# Minibinder variants against a flavodoxin

The target was flavodoxin from Candidatus Methanomethylicaceae.

Target sequence: MMDMKPLVVYYSRTGNTRMVAEKIASLLGCELAEIVDLKNRKGLFGFLGAGYSSYTRKLTQIKAPDQDPSAYDLIVVGTPIWAGNITPAVRTYLTKIVPEVAQEKKYALFYTSYSSEQPKAVKDFCTLIKGDPVAKLSVLHKDVKSGKFDPQVQAFVEALRSSEKEKSS

Starting binder sequence: LEEQKKEFKKIVRKVIEAQGKALEEDKPEAFRDKYYDELEEEMKKEFPKEVIDDTEEEMEAVFEAKMKEVFKKKAQ

Co-folded model of the target and the binder:
Amino acid sequence: MMDMKPLVVYYSRTGNTRMVAEKIASLLGCELAEIVDLKNRKGLFGFLGAGYSSYTRKLTQIKAPDQDPSAYDLIVVGTPIWAGNITPAVRTYLTKIVPEVAQEKKYALFYTSYSSEQPKAVKDFCTLIKGDPVAKLSVLHKDVKSGKFDPQVQAFVEALRSSEKEKSS
Amino acid sequence: LEEQKKEFKKIVRKVIEAQGKALEEDKPEAFRDKYYDELEEEMKKEFPKEVIDDTEEEMEAVFEAKMKEVFKKKAQ
């Protein structure tokens, strides 16, 4: 078990990111918290608007998780990638909810997408957390749909555990 | 039904192309959230739900491909 207290926080529209988040939280033995986007993102036109909003770095209205981020040492953030960027819900969480806690935090990122390289999304995430994530995980939509992502998640969790050992040696 | 899907996809492709052009020109204002809500209402009046639902995955892929193209152009 980790000495750091992790929280897995995610947004998911169609369940792909939720499936990955659930596996990560299970292996970490930690709480799982959903960010709810209050804007309707369902259907094709919801997706088109969502993609445009993600690309242009818009915020949205969210119902933040009940879990207070100040109670956790590591925030493991999950998002689908829309139009090459993190979602408005995740951006809003990192912009409006997390900064209200006046503590040093560590972050990790996982995302679901059509392609593994997402440089705009990763850059924006690093800007929002004012640093680098201790680990990153990319899972392709096809691998979520086929259920073929367990080795990737296991490696990600091991990287999280290894980052803890390096902090205080 | 297939003819309606063809017509619907043609309209959506034009919307996606206009979105991409607006982003390439740094003129994004026309495609705020209200635009998509109004477009959805209009399309639901003209096309059966089955037509819209059956084409969704293909049109989402077209959108993502266009956004990759826009990103690549603006990164240069």

All structures and outcomes here were predicted computationally, and none was tested by experiment.

## The binder's third helix

The variant combining lysine 34 to aspartate, glutamate 60 to arginine and phenylalanine 71 to glutamate was predicted to be a much stronger binder than the starting design. Phe71 had rested against the target's Tyr55 and Lys120. Glu71 still touched Tyr55, but also hydrogen-bonded to it and formed a salt bridge with Lys120, a plausible source of the gain. Arg60 gave up a salt bridge with target Arg13 and put like charges together, while position 34 had no lasting target contact before or after. Elsewhere, binder Gln19 gained a hydrogen bond to the backbone of target Leu48. All three replacements were carried forward as the running best.

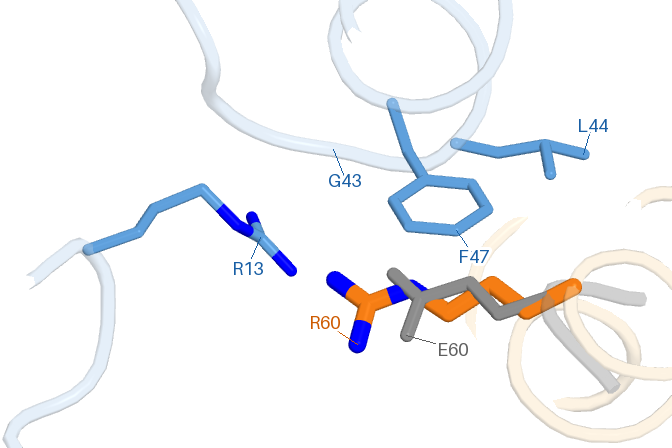
Glutamate 60 to arginine, with the old side chain in gray, the new one in orange, and target residues including Arg13 and Phe47 in blue. Only one of the repeated predictions is pictured each time, with dashes for its possible hydrogen bonds; the text goes by what most predictions agree on, which may be fewer bonds.

In silico, phenylalanine 8 to arginine, isoleucine 16 to glutamine and glutamate 64 to threonine together lowered affinity sharply. No reliable bound arrangement emerged. Phe8 had covered the target's Leu44 and Phe45, Ile16 had met Leu48, and Glu64 had touched Phe47 and hydrogen-bonded to the Ala83 backbone. Polar side chains probably suited the hydrophobic patch poorly, though the three effects could not be separated.

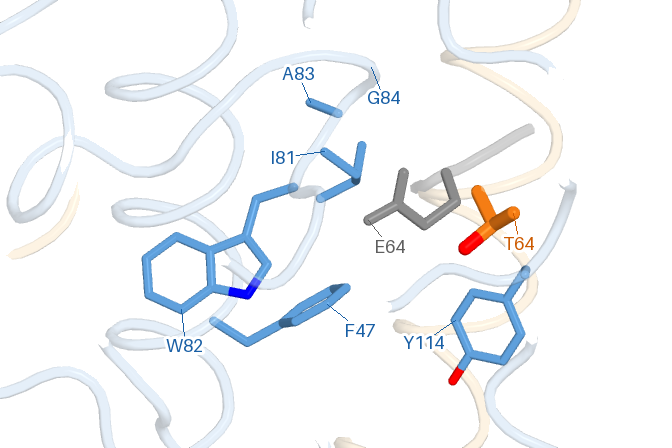
Glutamate 64 to threonine, near target Phe47, Trp82 and Ala83.

Glutamate 71 to lysine was evaluated alone, and this variant was predicted to bind far more weakly than the running best. Lys71 stayed against target Tyr55 but lost both the hydrogen bond to it and the salt bridge with Lys120. Binder Glu64 also lost its bond to the target backbone. A positive charge was probably a poor match for a site next to Lys120.

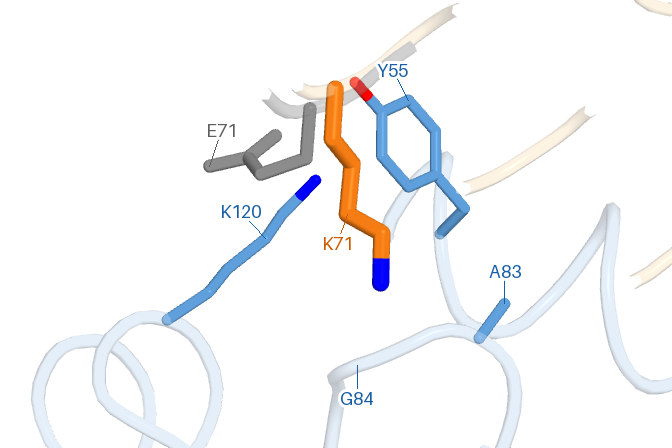
Glutamate 71 to lysine, with target Tyr55 and Lys120.

With glutamate 64 to methionine, modelled binding appeared diminished. Methionine kept the contact with target Phe47, but had no carboxylate to accept a hydrogen bond from the Ala83 backbone. Binder Gln19 also lost its bond to target Leu48. This suggested that position 64 did more than fill space.

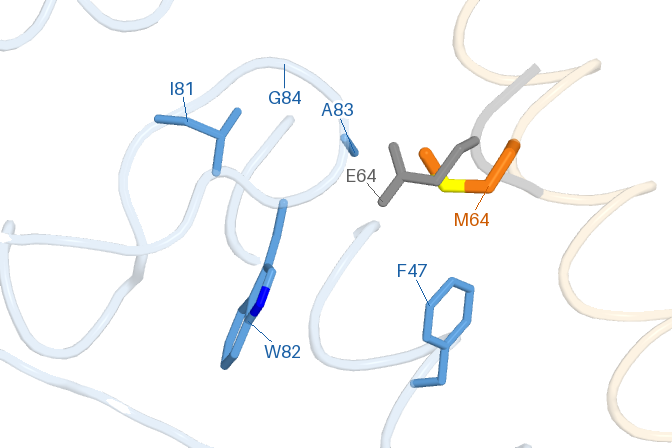
Glutamate 64 to methionine, near target Phe47 and Ala83.

Incorporating phenylalanine 63 to histidine, glutamate 71 to lysine and lysine 74 to histidine greatly reduced predicted affinity. The smaller, more polar His63 still met the target's Phe47 and Leu48 but no longer reached Gly51. Lys71 again lost its polar contacts. His74 hydrogen-bonded to target Tyr55, which Lys74 had only grazed. Since Lys71 alone had caused a large predicted drop, the effect of either histidine remained unknown.

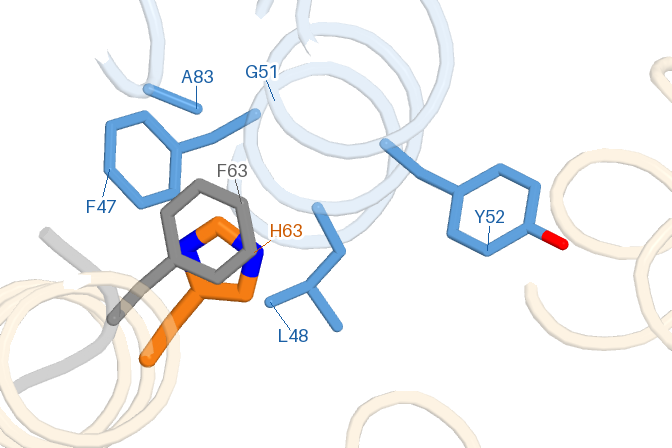
Phenylalanine 63 to histidine, with target Phe47, Leu48 and Gly51.

## The binder's second helix

The variant with valine 12 to isoleucine, aspartate 33 to tyrosine and lysine 68 to leucine was computed to be a much weaker binder than the running best. Ile12 extended the valine's contact with target Leu44 to Phe45. Tyr33 remained beside target Lys39 but could not form the aspartate's salt bridge, and position 68 had no lasting target contact in either form. The bonds from binder Gln19 and Glu64 to the target backbone also disappeared. The lost polar contacts may have outweighed the added hydrophobic one.

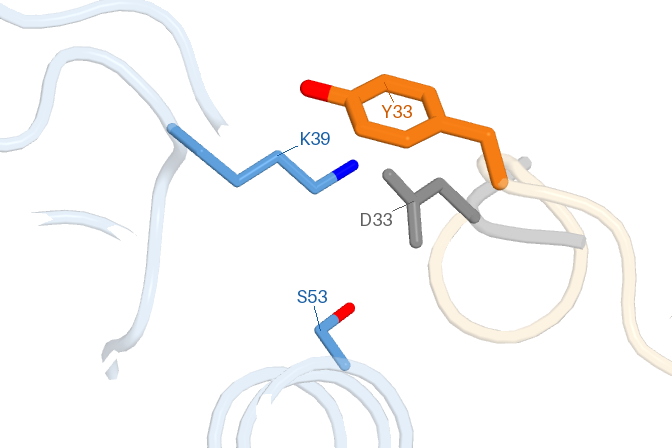
Aspartate 33 to tyrosine, with target Lys39 and Ser53.

In silico, tyrosine 36 to alanine lowered affinity substantially. The tyrosine ring had lain over the target's Leu48 and Gly49, whereas alanine only brushed Phe45 and Gly49. Binder Gln19 lost its backbone hydrogen bond as well. Glycine leaves room for a ring to lie close to a helix, and a methyl group probably left that space unfilled.

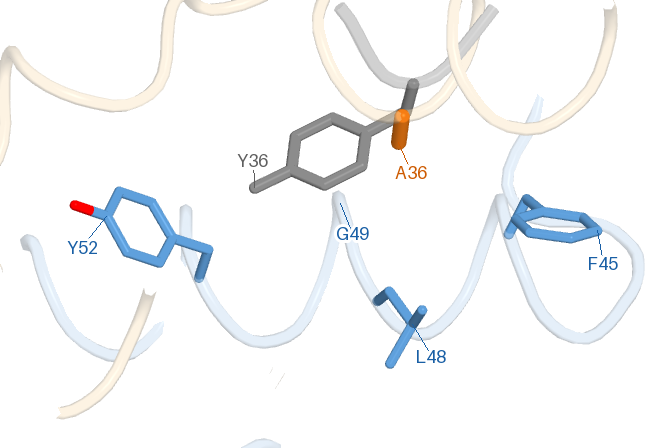
Tyrosine 36 to alanine, facing target Phe45, Leu48 and Gly49.

Tyrosine 36 to lysine, leucine 39 to alanine and arginine 60 to glutamate were evaluated together, and the variant was predicted to bind far more weakly than the running best. It could not be placed on the target with confidence, so its contacts were unknown. Losing both the ring over target Leu48 and the leucine against target Phe45 probably stripped too much hydrophobic surface from the second helix.

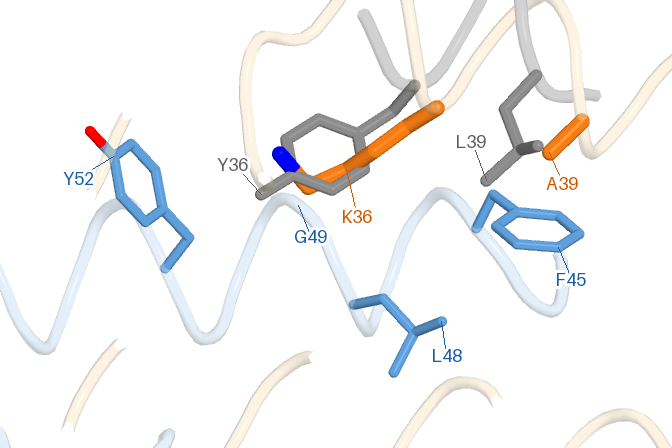
Tyrosine 36 to lysine and leucine 39 to alanine, near target Phe45, Leu48 and Gly49.

## Polar contacts at target Leu48 and Arg13

In the presence of glutamine 19 to lysine, predicted binding appeared diminished. Lysine in this first-helix position still lay against target Tyr52, but did not reproduce the amide's hydrogen bond to the Leu48 backbone. Binder Phe31 also slipped off Tyr52. A neutral amide may have fitted this largely hydrophobic setting better than a longer, charged side chain.

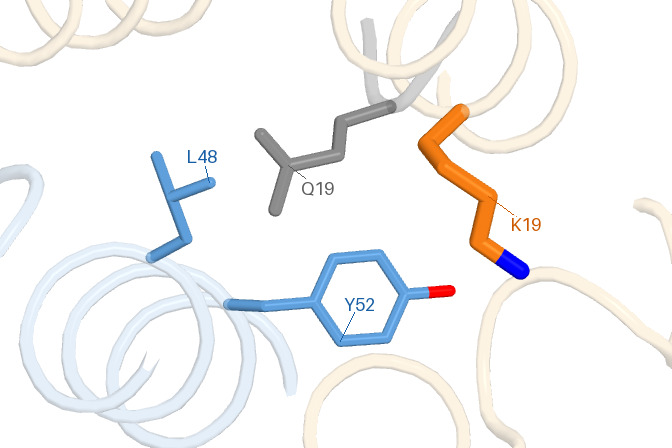
Glutamine 19 to lysine, with target Leu48 and Tyr52.

Incorporating arginine 60 to glutamate on its own boosted computed affinity, and this variant became the running best. Both side chains touched target Phe47, but glutamate turned the like-charge pairing with target Arg13 back into a salt bridge. This implied that the first variant had improved despite Arg60. It also pointed to binder positions 36 and 39 as the cause of the drop when Glu60 had been combined with Lys36 and Ala39.

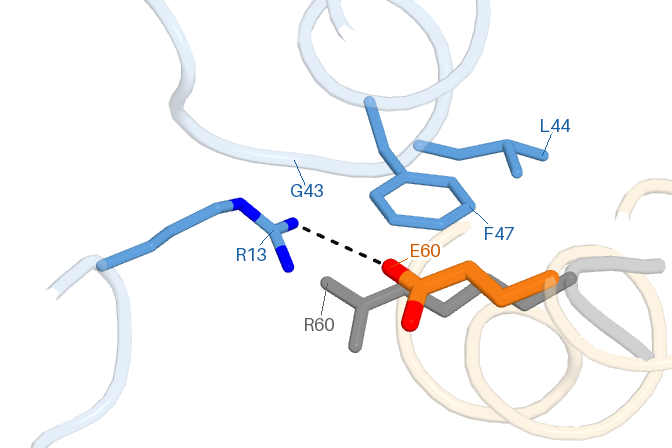
Arginine 60 to glutamate, beside target Arg13 and Phe47.

## Around target Tyr52 and Ala83

The variant with leucine 23 to isoleucine, leucine 39 to arginine and methionine 67 to tryptophan was predicted to be a weaker binder than the running best. Ile23 kept the contacts with target Tyr52 and Tyr55, and Arg39 still met Phe45, though it brought a charge to a hydrophobic spot. Trp67 reached beyond target Ala83 to both tyrosines. Meanwhile, binder Glu56 came away from target Gly43 and Leu44. The bulkier residues may have shifted how the binder sat.

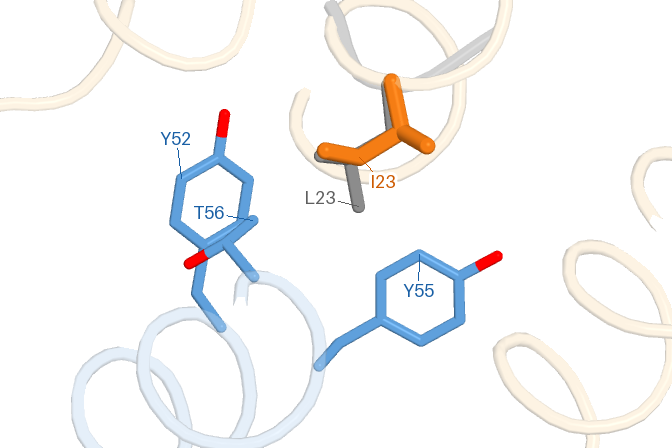
Leucine 23 to isoleucine, with target Tyr52, Tyr55 and Thr56.

In silico, phenylalanine 31 to methionine, glutamate 56 to asparagine and valine 70 to alanine lowered affinity considerably. Met31, in the loop after the first helix, kept the contact with target Tyr52. The shorter Asn56 hardly reached target Gly43 and Leu44, against which glutamate had rested, and position 70 only skimmed Tyr55 either way. Binder Asp37 took over the salt bridge with target Lys39 from Asp33. Looser packing could have contributed, but no single replacement could be blamed.

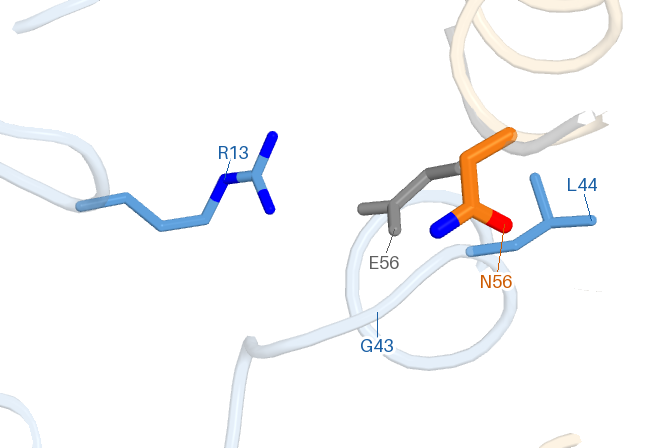
Glutamate 56 to asparagine, near target Arg13, Gly43 and Leu44.

Methionine 67 to arginine was evaluated next, and the variant was expected to bind far more weakly than the running best. Arginine still touched target Ala83, but binder Phe63 lost its contact there and Glu60 lost its salt bridge with target Arg13. A charged group beside this small nonpolar residue may have displaced the third helix.

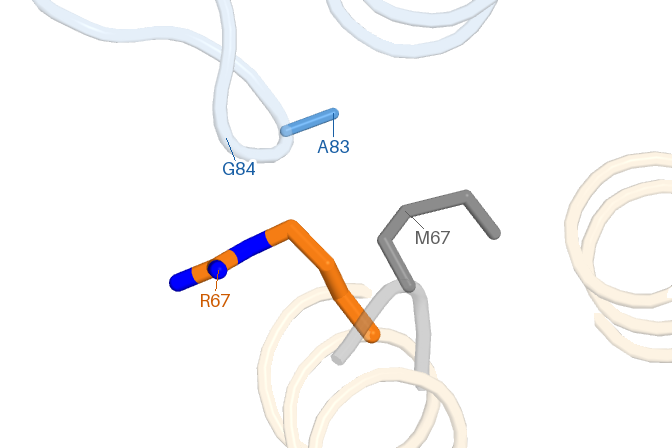
Methionine 67 to arginine, with target Ala83 and Gly84.

In the presence of isoleucine 16 to valine, phenylalanine 31 to leucine and leucine 39 to isoleucine, modelled binding appeared greatly diminished. Val16, one carbon smaller, all but lost contact with target Leu48. Leu31 and Ile39 kept their target partners, Tyr52 and Phe45. Binder Gln19 lost its backbone hydrogen bond and Asp33 its salt bridge. All three replacements were hydrophobic, which suggested that size and shape mattered too.

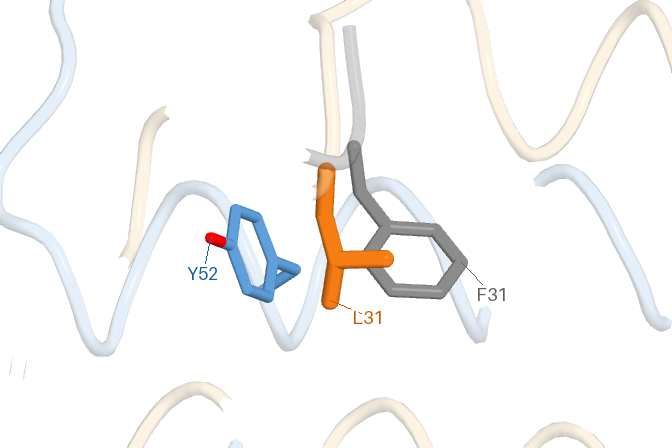
Phenylalanine 31 to leucine, beside target Tyr52.

Incorporating phenylalanine 31 to tyrosine sharply reduced predicted affinity. With the added hydroxyl, the ring scarcely met target Tyr52. Contacts from the binder's first helix also fell away: Val12 left target Leu44, Ile16 left Leu48, and Gln19 lost its hydrogen bond. Phe31 may therefore have helped to position that helix, a role needing a closely fitting nonpolar ring.

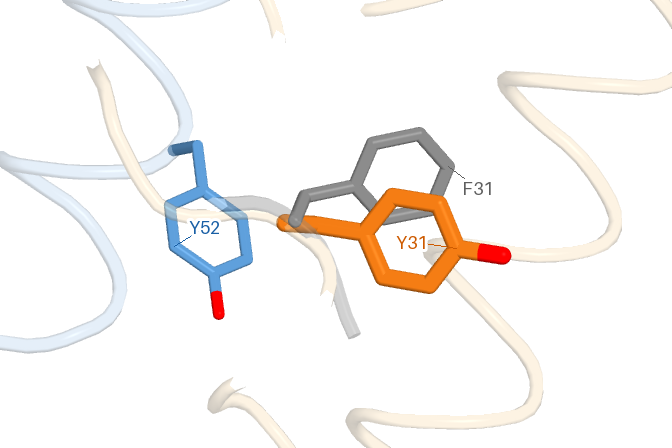
Phenylalanine 31 to tyrosine, beside target Tyr52.

## The target's Lys39 loop and Phe45

The variant with aspartate 33 to glutamate, methionine 59 to tyrosine and glutamate 60 to phenylalanine was computed to be a weaker binder than the running best. The longer Glu33 exchanged the salt bridge with target Lys39 for one with Arg41 and hydrogen-bonded to Ser53. Tyr59 had little of the methionine's contact with target Leu44. Phe60 lay against target Leu44 and Phe47 but gave up the salt bridge with Arg13. That loss was a plausible contributor, given the earlier result at position 60.

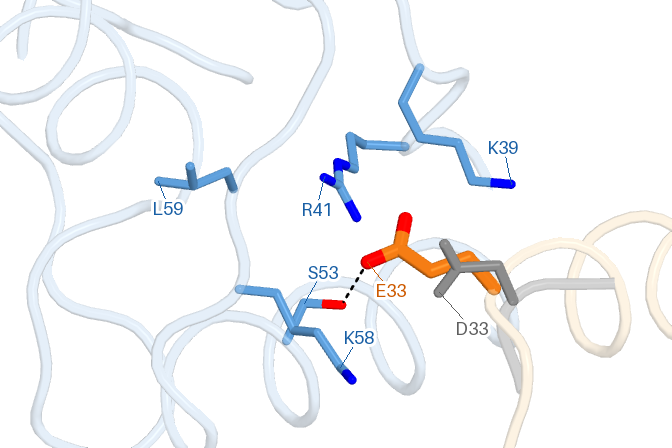
Aspartate 33 to glutamate, with target Lys39, Arg41 and Ser53.

In silico, leucine 39 to tryptophan lowered affinity by a wide margin. Tryptophan kept the contact with target Phe45 and added Leu48, while binder Glu29 gained a salt bridge with target Lys58. These contacts did not explain the drop, although the large ring may have crowded the binder's own core.

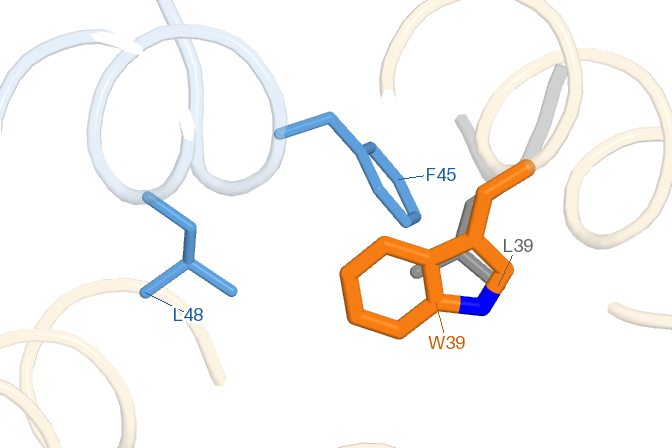
Leucine 39 to tryptophan, with target Phe45 and Leu48.

## What the predictions favored

The best design overall came from returning arginine 60 to glutamate. It differed from the start only by lysine 34 to aspartate and phenylalanine 71 to glutamate, and was predicted to bind much more strongly, with a confidently modelled interface.

Final binder sequence: LEEQKKEFKKIVRKVIEAQGKALEEDKPEAFRDDYYDELEEEMKKEFPKEVIDDTEEEMEAVFEAKMKEVEKKKAQ

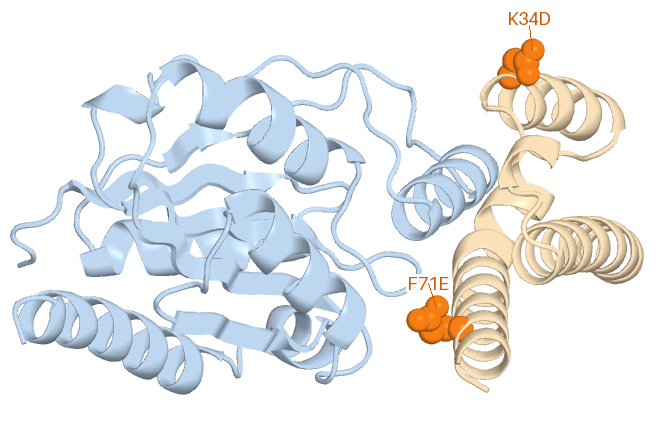
The final complex, with the target in pale blue, the binder in pale orange, and the side chains that differ from the start as orange spheres.

The predictions favored close hydrophobic cover of the target helix running through Leu44, Phe45, Phe47, Leu48 and Tyr52. On the binder, Phe8, Val12, Ile16, Leu23, Leu39, Met43, Met59 and Phe63 supplied much of it. Single replacements supported a large ring at binder position 36, phenylalanine rather than tyrosine at 31, leucine rather than tryptophan at 39, and methionine rather than arginine at 67.

Around that core, they favored acidic binder residues facing the target's basic ones: Glu60 at Arg13, Glu71 at Tyr55 near Lys120 and, less certainly, Asp33 at Lys39. Glu71 kept its hydrogen bond to Tyr55 in the final model, although the Lys120 salt bridge no longer appeared. Binder Gln19 and Glu64 were preferred over replacements that lost their hydrogen bonds to the target backbone at Leu48 and Ala83. Asp34 was never tested alone.

The predictions disfavored positive charge at binder positions 19, 60, 67 and 71, along with smaller or polar side chains over the hydrophobic patch. Extra bulk that merely added contacts did not improve predicted binding in any variant tried.